# Shaping a minibinder for a bacterial sulfotransferase-family protein

The target is a sulfotransferase family 2 domain-containing protein from Alteromonadaceae: MSNNLGVFGKKVVFIHIPKNAGTSVKSLLNSVKDNIHFDVISTSNELSFDDWLASFKFCIVRNPYDRAVSSYCYHVKSDYKGDLYKRYPNLKSMSFYDYLMLRKNNREFLLMPQVNFITRRDSDVGVNEILRLEQLQGDIKKLSKILGVELDLHHLNASPRTKDYKTFYTQETFDLVSEIYQEDLSRFNYSF

The starting design is a 64-residue minibinder: MSREELRRRLRRLYDQFFVFYARSDVDEKQELLKEFERIFEAYKNGDPEEFERLVEEFERRFGR

Predicted complex (target, then binder):
């Protein structure tokens, strides 16, 4: 039995941008019984052109200043012990500035700008809808209306945003994040 | 019109669709999605007469 909730009779695709509530949204979409086939795509370049045309695509974007702090807190303040920590064992003692410089200067560990996940190499097409983490409940309601399905919003109430992300910033880290993510700021109309 | 020609026209139409969609309110977005799906189905079915008819209707309805 196929799920025909997509515009093109195939599927609704969630393009998962790291640090932007991906687990909560996947959980939400799984709760819509048999009405959405969910595909997690880390970049738009993984779909063929026909598959891209045949799907309704959405992503969630986040304030880049908030997103950078979320990444820092995950790597430095949590029990994270993955590849970045294995390569840099002093990760847990880094300042926010040193962390940002480490990741900026190391392409394999760069937290990629969000625009990079929704731009096709062989086509200048975007996603159909861009949801914002900061108003996700309202944006999910709008998405539900566009798709003609009722998405259950109470599964979203447990995804906390980074509290007080502005307190992590100095002028230097502000300038650095602004430089790295200037296209995200412009494209998605974010400011500090 | 050949399958390849249909595909090239669909690619150009998708760029128009994206522009129309981005500027539209929720109700018009719903209509755009439905009509583009009909065009894509005609493309999939290899039905150039239906494809052409639907493309012309689409451009007339949303191009203004």
């Amino acid at each position: 039995m196929s799920n025909n909730l997509g515009v093109f009779g195939k599927k609704v695709v969630f393009i998962h941008i790291p640090k932007n509530a991906g687990t909560s949204v996947k959980s939400l979409l799984n709760s819509v019984k048999d009405n959405i086939h969910f595909d997690v795509i880390s970049t738009s370049n993984e779909l063929s052109f026909d598959d891209w045309l045949a799907s309704f695509k959405f992503c969630i974007v986040r304030n880049p200043y908030d997103r950078a702090v979320s990444s820092y807190c995950y790597h430095v303040k949590s029990d994270y012990k993955g590849d970045l920590y294995k390569r840099y064992p002093n990760l847990k003692s880094m300042s926010f500035y040193d962390y940002l410089m480490l990741r900026k200067n190391n392409r394999e560990f760069l937290l990629m700008p969000q625009v990079n996940f929704i731009t096709r190499r062989d086509s200048d097409v975007g996603v159909n809808e861009i949801l914002r983490l900061e108003q996700l409940q309202g944006d999910i309601k709008k998405l539900s209306k566009i798709l003609g399905v009722e998405l259950d919003l109470h599964h979203l109430n447990a995804s906390p945003r980074t509290k007080d992300y502005k307190t992590f910033y100095t002028q230097e880290t502000f300038d650095l994040v602004s430089e790295i993510y200037q296209e995200d700021l412009s494209r998605f109309n974010y400011s500090f | 019109m050949s399958r390849e020609e249909l595909r090239r026209r669909l690619r150009r139409l998708y760029d128009q669709f994206f522009v129309f969609y981005a500027r539209s309110d929720v109700d018009e977005k719903q209509e755009l999605l439905k009509e583009f799906e009909r065009i894509f189905e005609a493309y999939k079915n290899g039905d150039p007469e239906e494809f052409e008819r639907l493309v012309e209707e689409f451009e007339r309805r949303f191009g203004r």

Two binder helices meet a site built around the target's hydrophobic Phe49, Leu53, Phe56 and Ile146, with charges from Asp50, Glu129, Lys142 and Lys145. All structures and binding effects here are computed, and would need confirming by experiment. Each round modifies the running best, initially the starting design, and is compared with it.

## 1. Leu10Asp, Arg11Leu and Val26Glu

The binder's Leu10 rests on target Leu53, Arg11 on Phe49, and Val26 on Lys142, Lys145 and Ile146. Predicted affinity after these substitutions is greatly reduced. No reliable pose emerges. Putting acids against nonpolar surface may be costly, but the three effects cannot be separated.

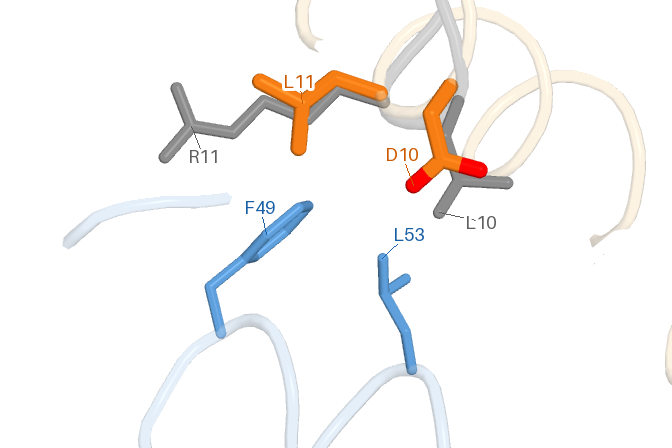
Arg11Leu and Leu10Asp, overlaid on the earlier pose near target Phe49 and Leu53, with old side chains gray, new ones orange and target residues blue. These views use one predicted model apiece and draw its polar contacts as dashes; the discussion ignores those that don't recur across predictions.

## 2. Tyr14Ser, Phe17Asp and Tyr21Phe

Binder Tyr14 lies against target Leu53 and Val125, Phe17 grazes Asn128, and Tyr21 contacts Asn128 and hydrogen-bonds to Glu129. The predicted effect is that binding stays about the same. The pose shifts, with Ser14 and Asp17 hardly engaged, while Phe21 loses the hydrogen bond but reaches target Phe56. New packing may offset the losses. The starting design remains the running best.

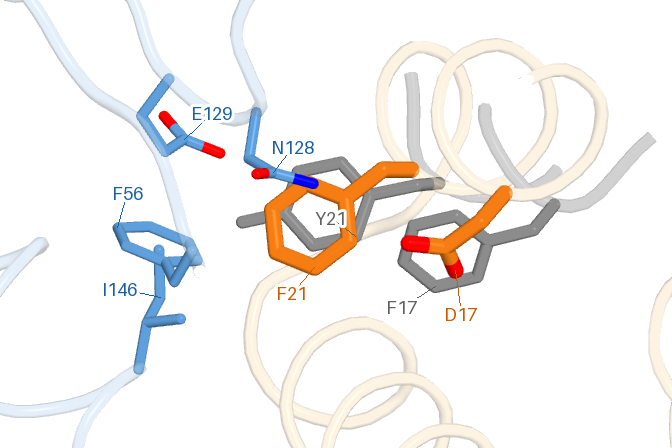
Tyr21Phe and Phe17Asp with target Phe56, Asn128, Glu129 and Ile146.

## 3. Lys29Tyr, Gln30Lys and Phe36His

Binder Lys29 forms a salt bridge with target Glu129, Gln30 hydrogen-bonds to the Lys145 backbone, and both touch Ile146. Binder Phe36 rests on target Phe8. Modelled binding is sharply diminished, and the binder has no dependable placement. Tyrosine cannot form the salt bridge, which is one possible cause.

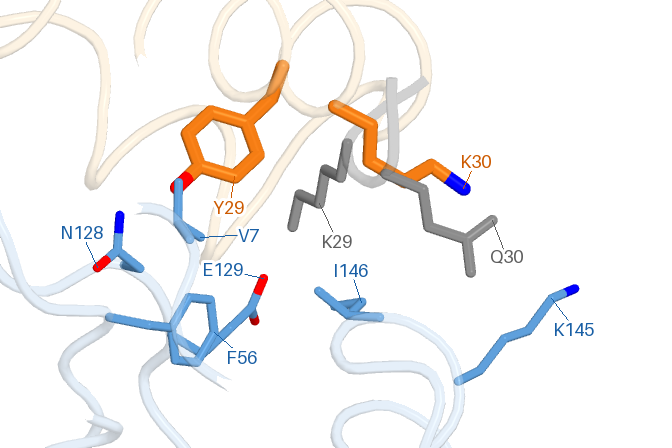
Gln30Lys and Lys29Tyr, overlaid on the earlier pose near target Glu129, Lys145 and Ile146.

## 4. Lys29Arg

Binder Lys29, which pairs with target Glu129 and leans on Ile146, changes alone. Predicted affinity is reduced, and the pose is uncertain. Arginine keeps the positive charge, so its broader tip may be the difficulty, though no contacts confirm this.

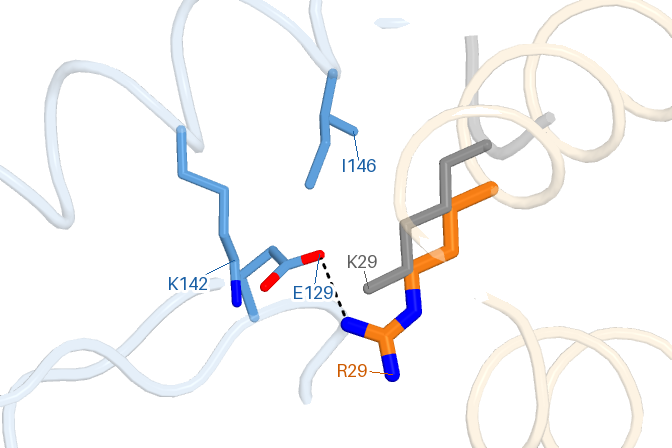
Lys29Arg with target Glu129, Lys142 and Ile146.

## 5. Arg11Phe, Tyr21Lys and Leu33Glu

Binder Arg11 touches target Phe49, Tyr21 engages Asn128 and Glu129, and Leu33 sits on Phe56. The predicted effect is much weaker binding. No convincing pose is found, perhaps because charges replace two side chains suited to packing.

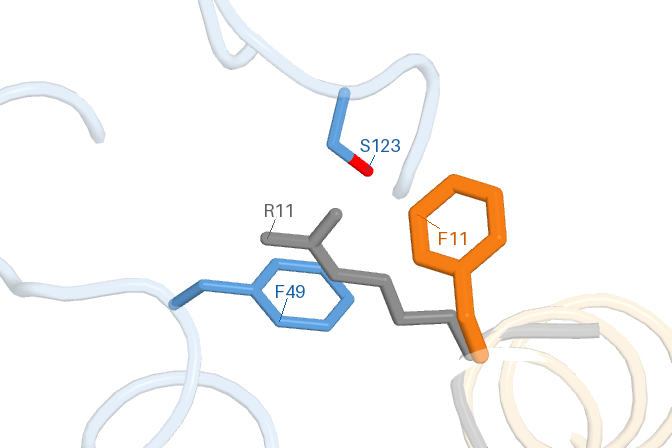
Arg11Phe, overlaid on the earlier pose near target Phe49 and Ser123.

## 6. Lys29Arg and Gln30Tyr

Binder Lys29 bridges to target Glu129, while Gln30 bonds to the Lys145 backbone. Computed binding is diminished by this pair. Arg29 keeps the salt bridge here, and Tyr30 trades the hydrogen bond for packing along target Ile146, Leu147 and Gly148. Contacts with target Val7 and Phe8 also lapse. Lys29Arg is unfavorable alone, so tyrosine need not be responsible.

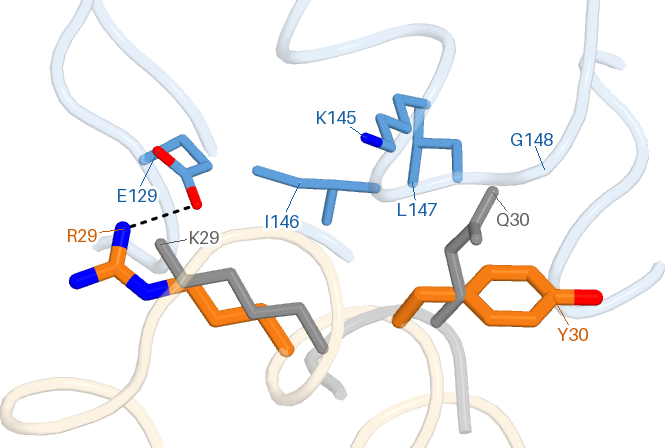
Gln30Tyr and Lys29Arg with target Glu129, Lys145, Ile146 and Leu147.

## 7. Arg7Trp and Val26Met

Binder Arg7 pairs with target Asp50, and Val26 nestles against Lys142, Lys145 and Ile146. Predicted affinity falls steeply, without a trustworthy pose. The lost charge pair or the added bulk could be responsible.

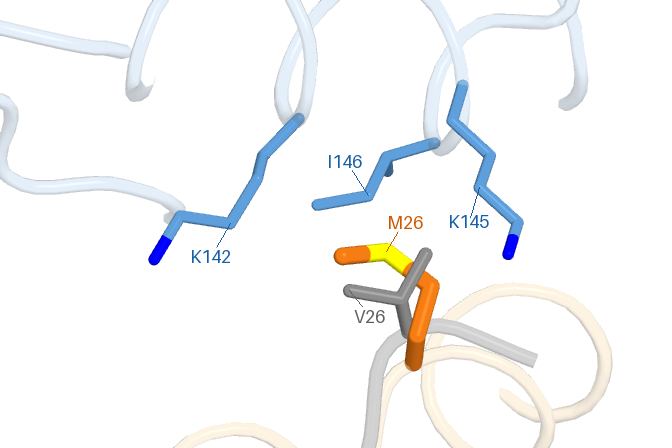
Val26Met with target Lys142, Lys145 and Ile146.

## 8. Val26Leu and Phe36Tyr

Binder Val26 touches target Lys142, Lys145 and Ile146, and Phe36 touches Phe8. The expected effect is stronger binding. Leu26 packs against Lys145 and Ile146, and Tyr36 hydrogen-bonds to the backbone of target Leu53. Binder Tyr21 also gains Phe56 and Ile146, although Glu37 leaves target Val7 and Phe8. The new bond and extra packing may both help. This becomes the running best.

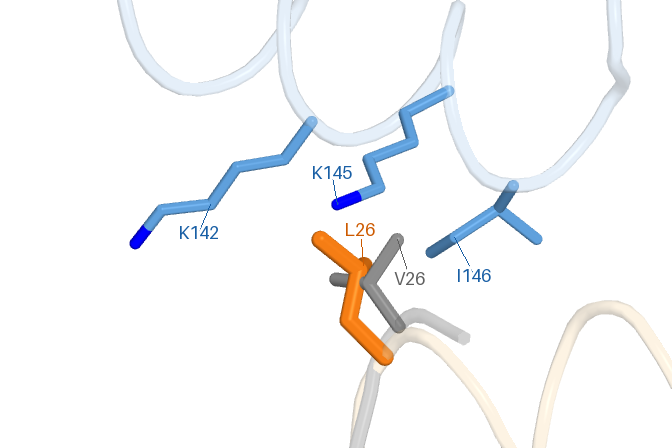
Val26Leu with target Lys142, Lys145 and Ile146.

## 9. Tyr14His

In the running best, binder Tyr14 rests on target Leu53 and hydrogen-bonds to Lys57. Modelled binding is greatly diminished by the substitution. His14 still touches Leu53 but loses the bond, and binder Phe40 comes off Leu53. Histidine may be too short to reach Lys57. Serine's tolerance in round 2 involves a different pose and other substitutions, so the need for tyrosine may depend on context.

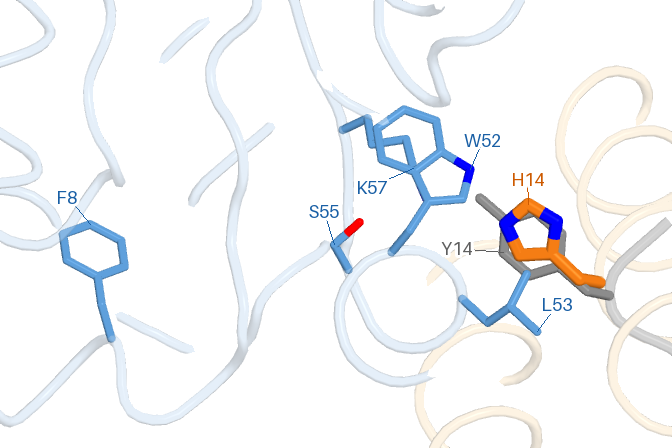
Tyr14His with target Trp52, Leu53 and Lys57.

## 10. Arg7Met and Tyr36Ile

Binder Arg7 now lies against target Phe49, while Tyr36 bonds to the Leu53 backbone. Predicted affinity is much reduced. Met7 retains Phe49, but Ile36, lacking a hydroxyl, contacts target Phe8 instead. Binder Tyr14 loses Lys57, and Tyr21 loses Phe56 and Ile146. New backbone bonds from binder Arg11 and Tyr14 apparently fail to compensate.

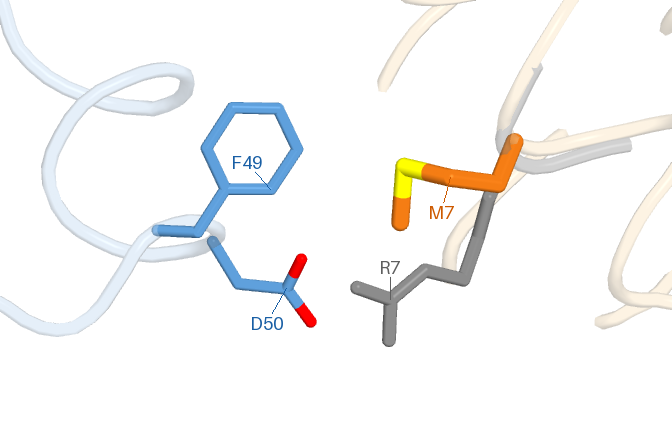
Arg7Met near target Phe49 and Asp50, with the old binder overlaid on the new pose.

## 11. Gln30Glu

Binder Gln30 packs against target Lys145 and Ile146 and hydrogen-bonds to the Lys145 backbone. The computed effect is far weaker binding. Glu30 forms a salt bridge with Lys145 but gives up the other contacts. Glutamine's amide can donate a hydrogen bond to a backbone carbonyl, whereas a carboxylate cannot, and an exposed charge pair is probably a poor replacement.

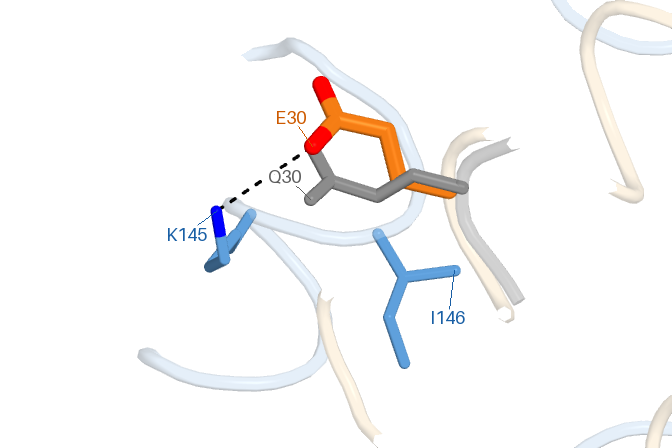
Gln30Glu with target Lys145 and Ile146.

## 12. Arg7Lys, Tyr21Phe and Leu33Tyr

Binder Arg7 touches target Phe49, Tyr21 bonds to Glu129, and both Tyr21 and Leu33 cover Phe56 and Ile146. Computed binding is essentially unaffected. Lys7 keeps Phe49, Phe21 loses Glu129, and Tyr33 extends to target Leu147. Gains and losses may cancel, and the running best stays as it is.

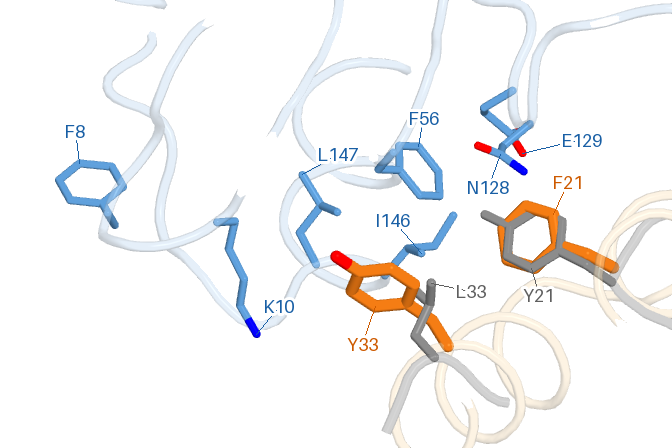
Tyr21Phe and Leu33Tyr with target Phe56, Glu129, Ile146 and Leu147.

## 13. Leu26Glu

Binder Leu26 sits against target Lys145 and Ile146. Predicted affinity after the substitution is reduced. Glu26 touches Lys142 and Ile146 but forms no salt bridge with either nearby lysine. This spot seems to reward packing on isoleucine and the lysines' carbon chains more than opposite charge.

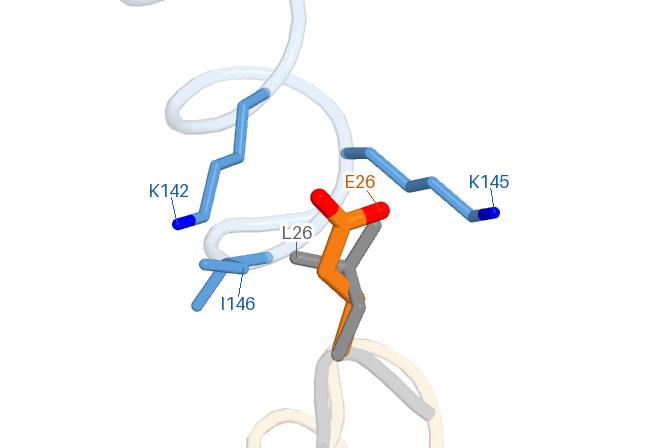
Leu26Glu with target Lys142, Lys145 and Ile146.

## 14. Tyr14Arg and Tyr43Ile

Binder Tyr14 hydrogen-bonds to target Lys57, and Tyr43 to Asp50. The expected effect is that binding gets much weaker. Arg14 stays on Leu53 and pairs with target Asp124, while Ile43 only brushes target Leu5. The pose shifts, breaking binder Lys29's salt bridge, which suggests that one or both tyrosines help position the helices.

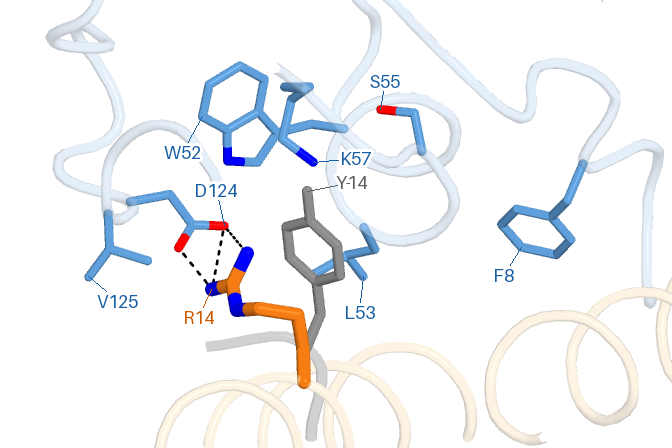
Tyr14Arg with target Leu53, Lys57, Asp124 and Val125.

## 15. Arg3Gln

Binder Arg3 has no persistent contact with the target. Modelled binding is practically unaffected. Gln3 makes no lasting contact either, as expected of a peripheral position, and is not carried forward.

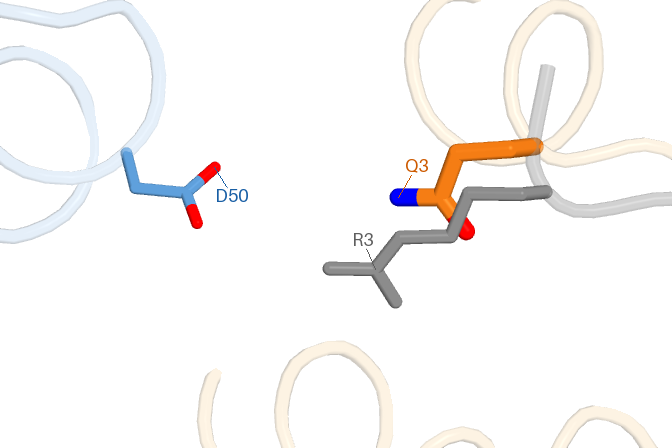
Arg3Gln with target Asp50.

## 16. Arg7Lys, Val19Arg and Leu33Tyr

Binder Arg7 rests on target Phe49, Val19 has no regular partner, and Leu33 covers Phe56 and Ile146. Predicted affinity is improved. Lys7 keeps Phe49, Arg19 stays unengaged, and Tyr33 adds Leu147. Binder Arg3 also pairs with target Asp50, and Leu26 reaches Lys142. The difference from round 12 could reflect keeping Tyr21 or an indirect effect of Arg19. All three substitutions enter the running best.

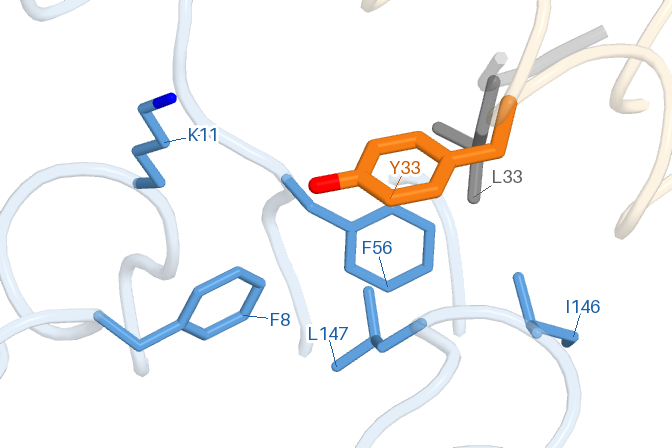
Leu33Tyr with target Phe8, Phe56, Ile146 and Leu147.

## 17. Phe18Met

Binder Phe18 lies along the target loop from Val125 to Asn128. The predicted effect is stronger binding, and the substitution is kept. Met18 touches only Val127 and Asn128, so the contacts do not explain the gain. A flexible side chain may simply fit the loop more comfortably.

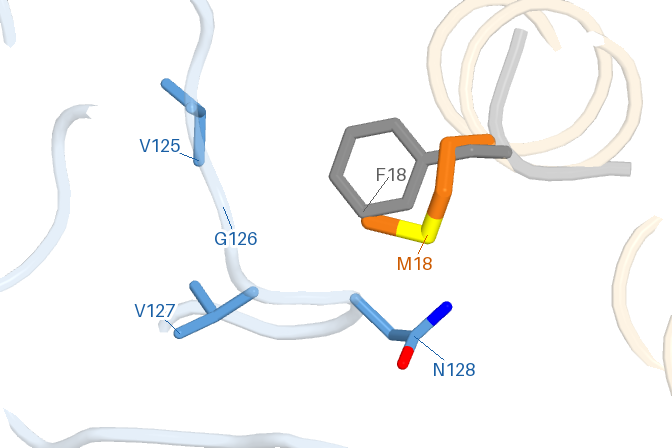
Phe18Met with target Val125, Gly126, Val127 and Asn128.

## What this target wants from a binder

The best design overall comes from round 17: MSREELKRRLRRLYDQFMRFYARSDLDEKQELYKEYERIFEAYKNGDPEEFERLVEEFERRFGR

It carries Arg7Lys, Phe18Met, Val19Arg, Val26Leu, Leu33Tyr and Phe36Tyr. It is predicted to bind far better than the start, with a confidently modelled interface.

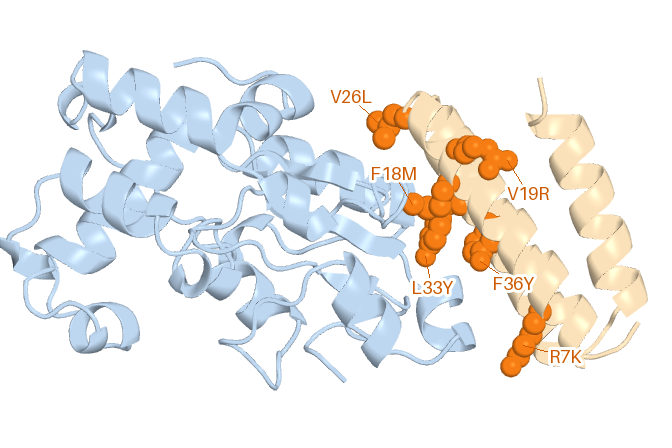
The final complex, with the target pale blue, the binder pale orange and side chains that differ from the start as orange spheres.

The predictions favor covering two hydrophobic patches. Binder Leu10, Tyr14, Tyr36 and Phe40 gather on target Leu53, with Lys7 and Arg11 against neighboring Phe49. Binder Tyr21 and Tyr33 cover target Phe56 and Ile146, and Leu26 adds to the packing on Ile146. On the target's Val127 and Asn128, methionine at binder position 18 is preferred to phenylalanine.

They also favor side chains that both pack and make a polar bond: binder Tyr14 to target Lys57, Tyr36 to the Leu53 backbone, Tyr43 to Asp50, Gln30 to the Lys145 backbone, and Lys29 to Glu129. The hydroxyl of binder Tyr21 appears more negotiable.

The substitutions to avoid, by these predictions, include glutamate at binder position 26 or 30, despite the nearby target lysines, and the seemingly conservative Tyr14His and Lys29Arg. A new salt bridge is unlikely to repay lost packing and hydrogen bonds at this site.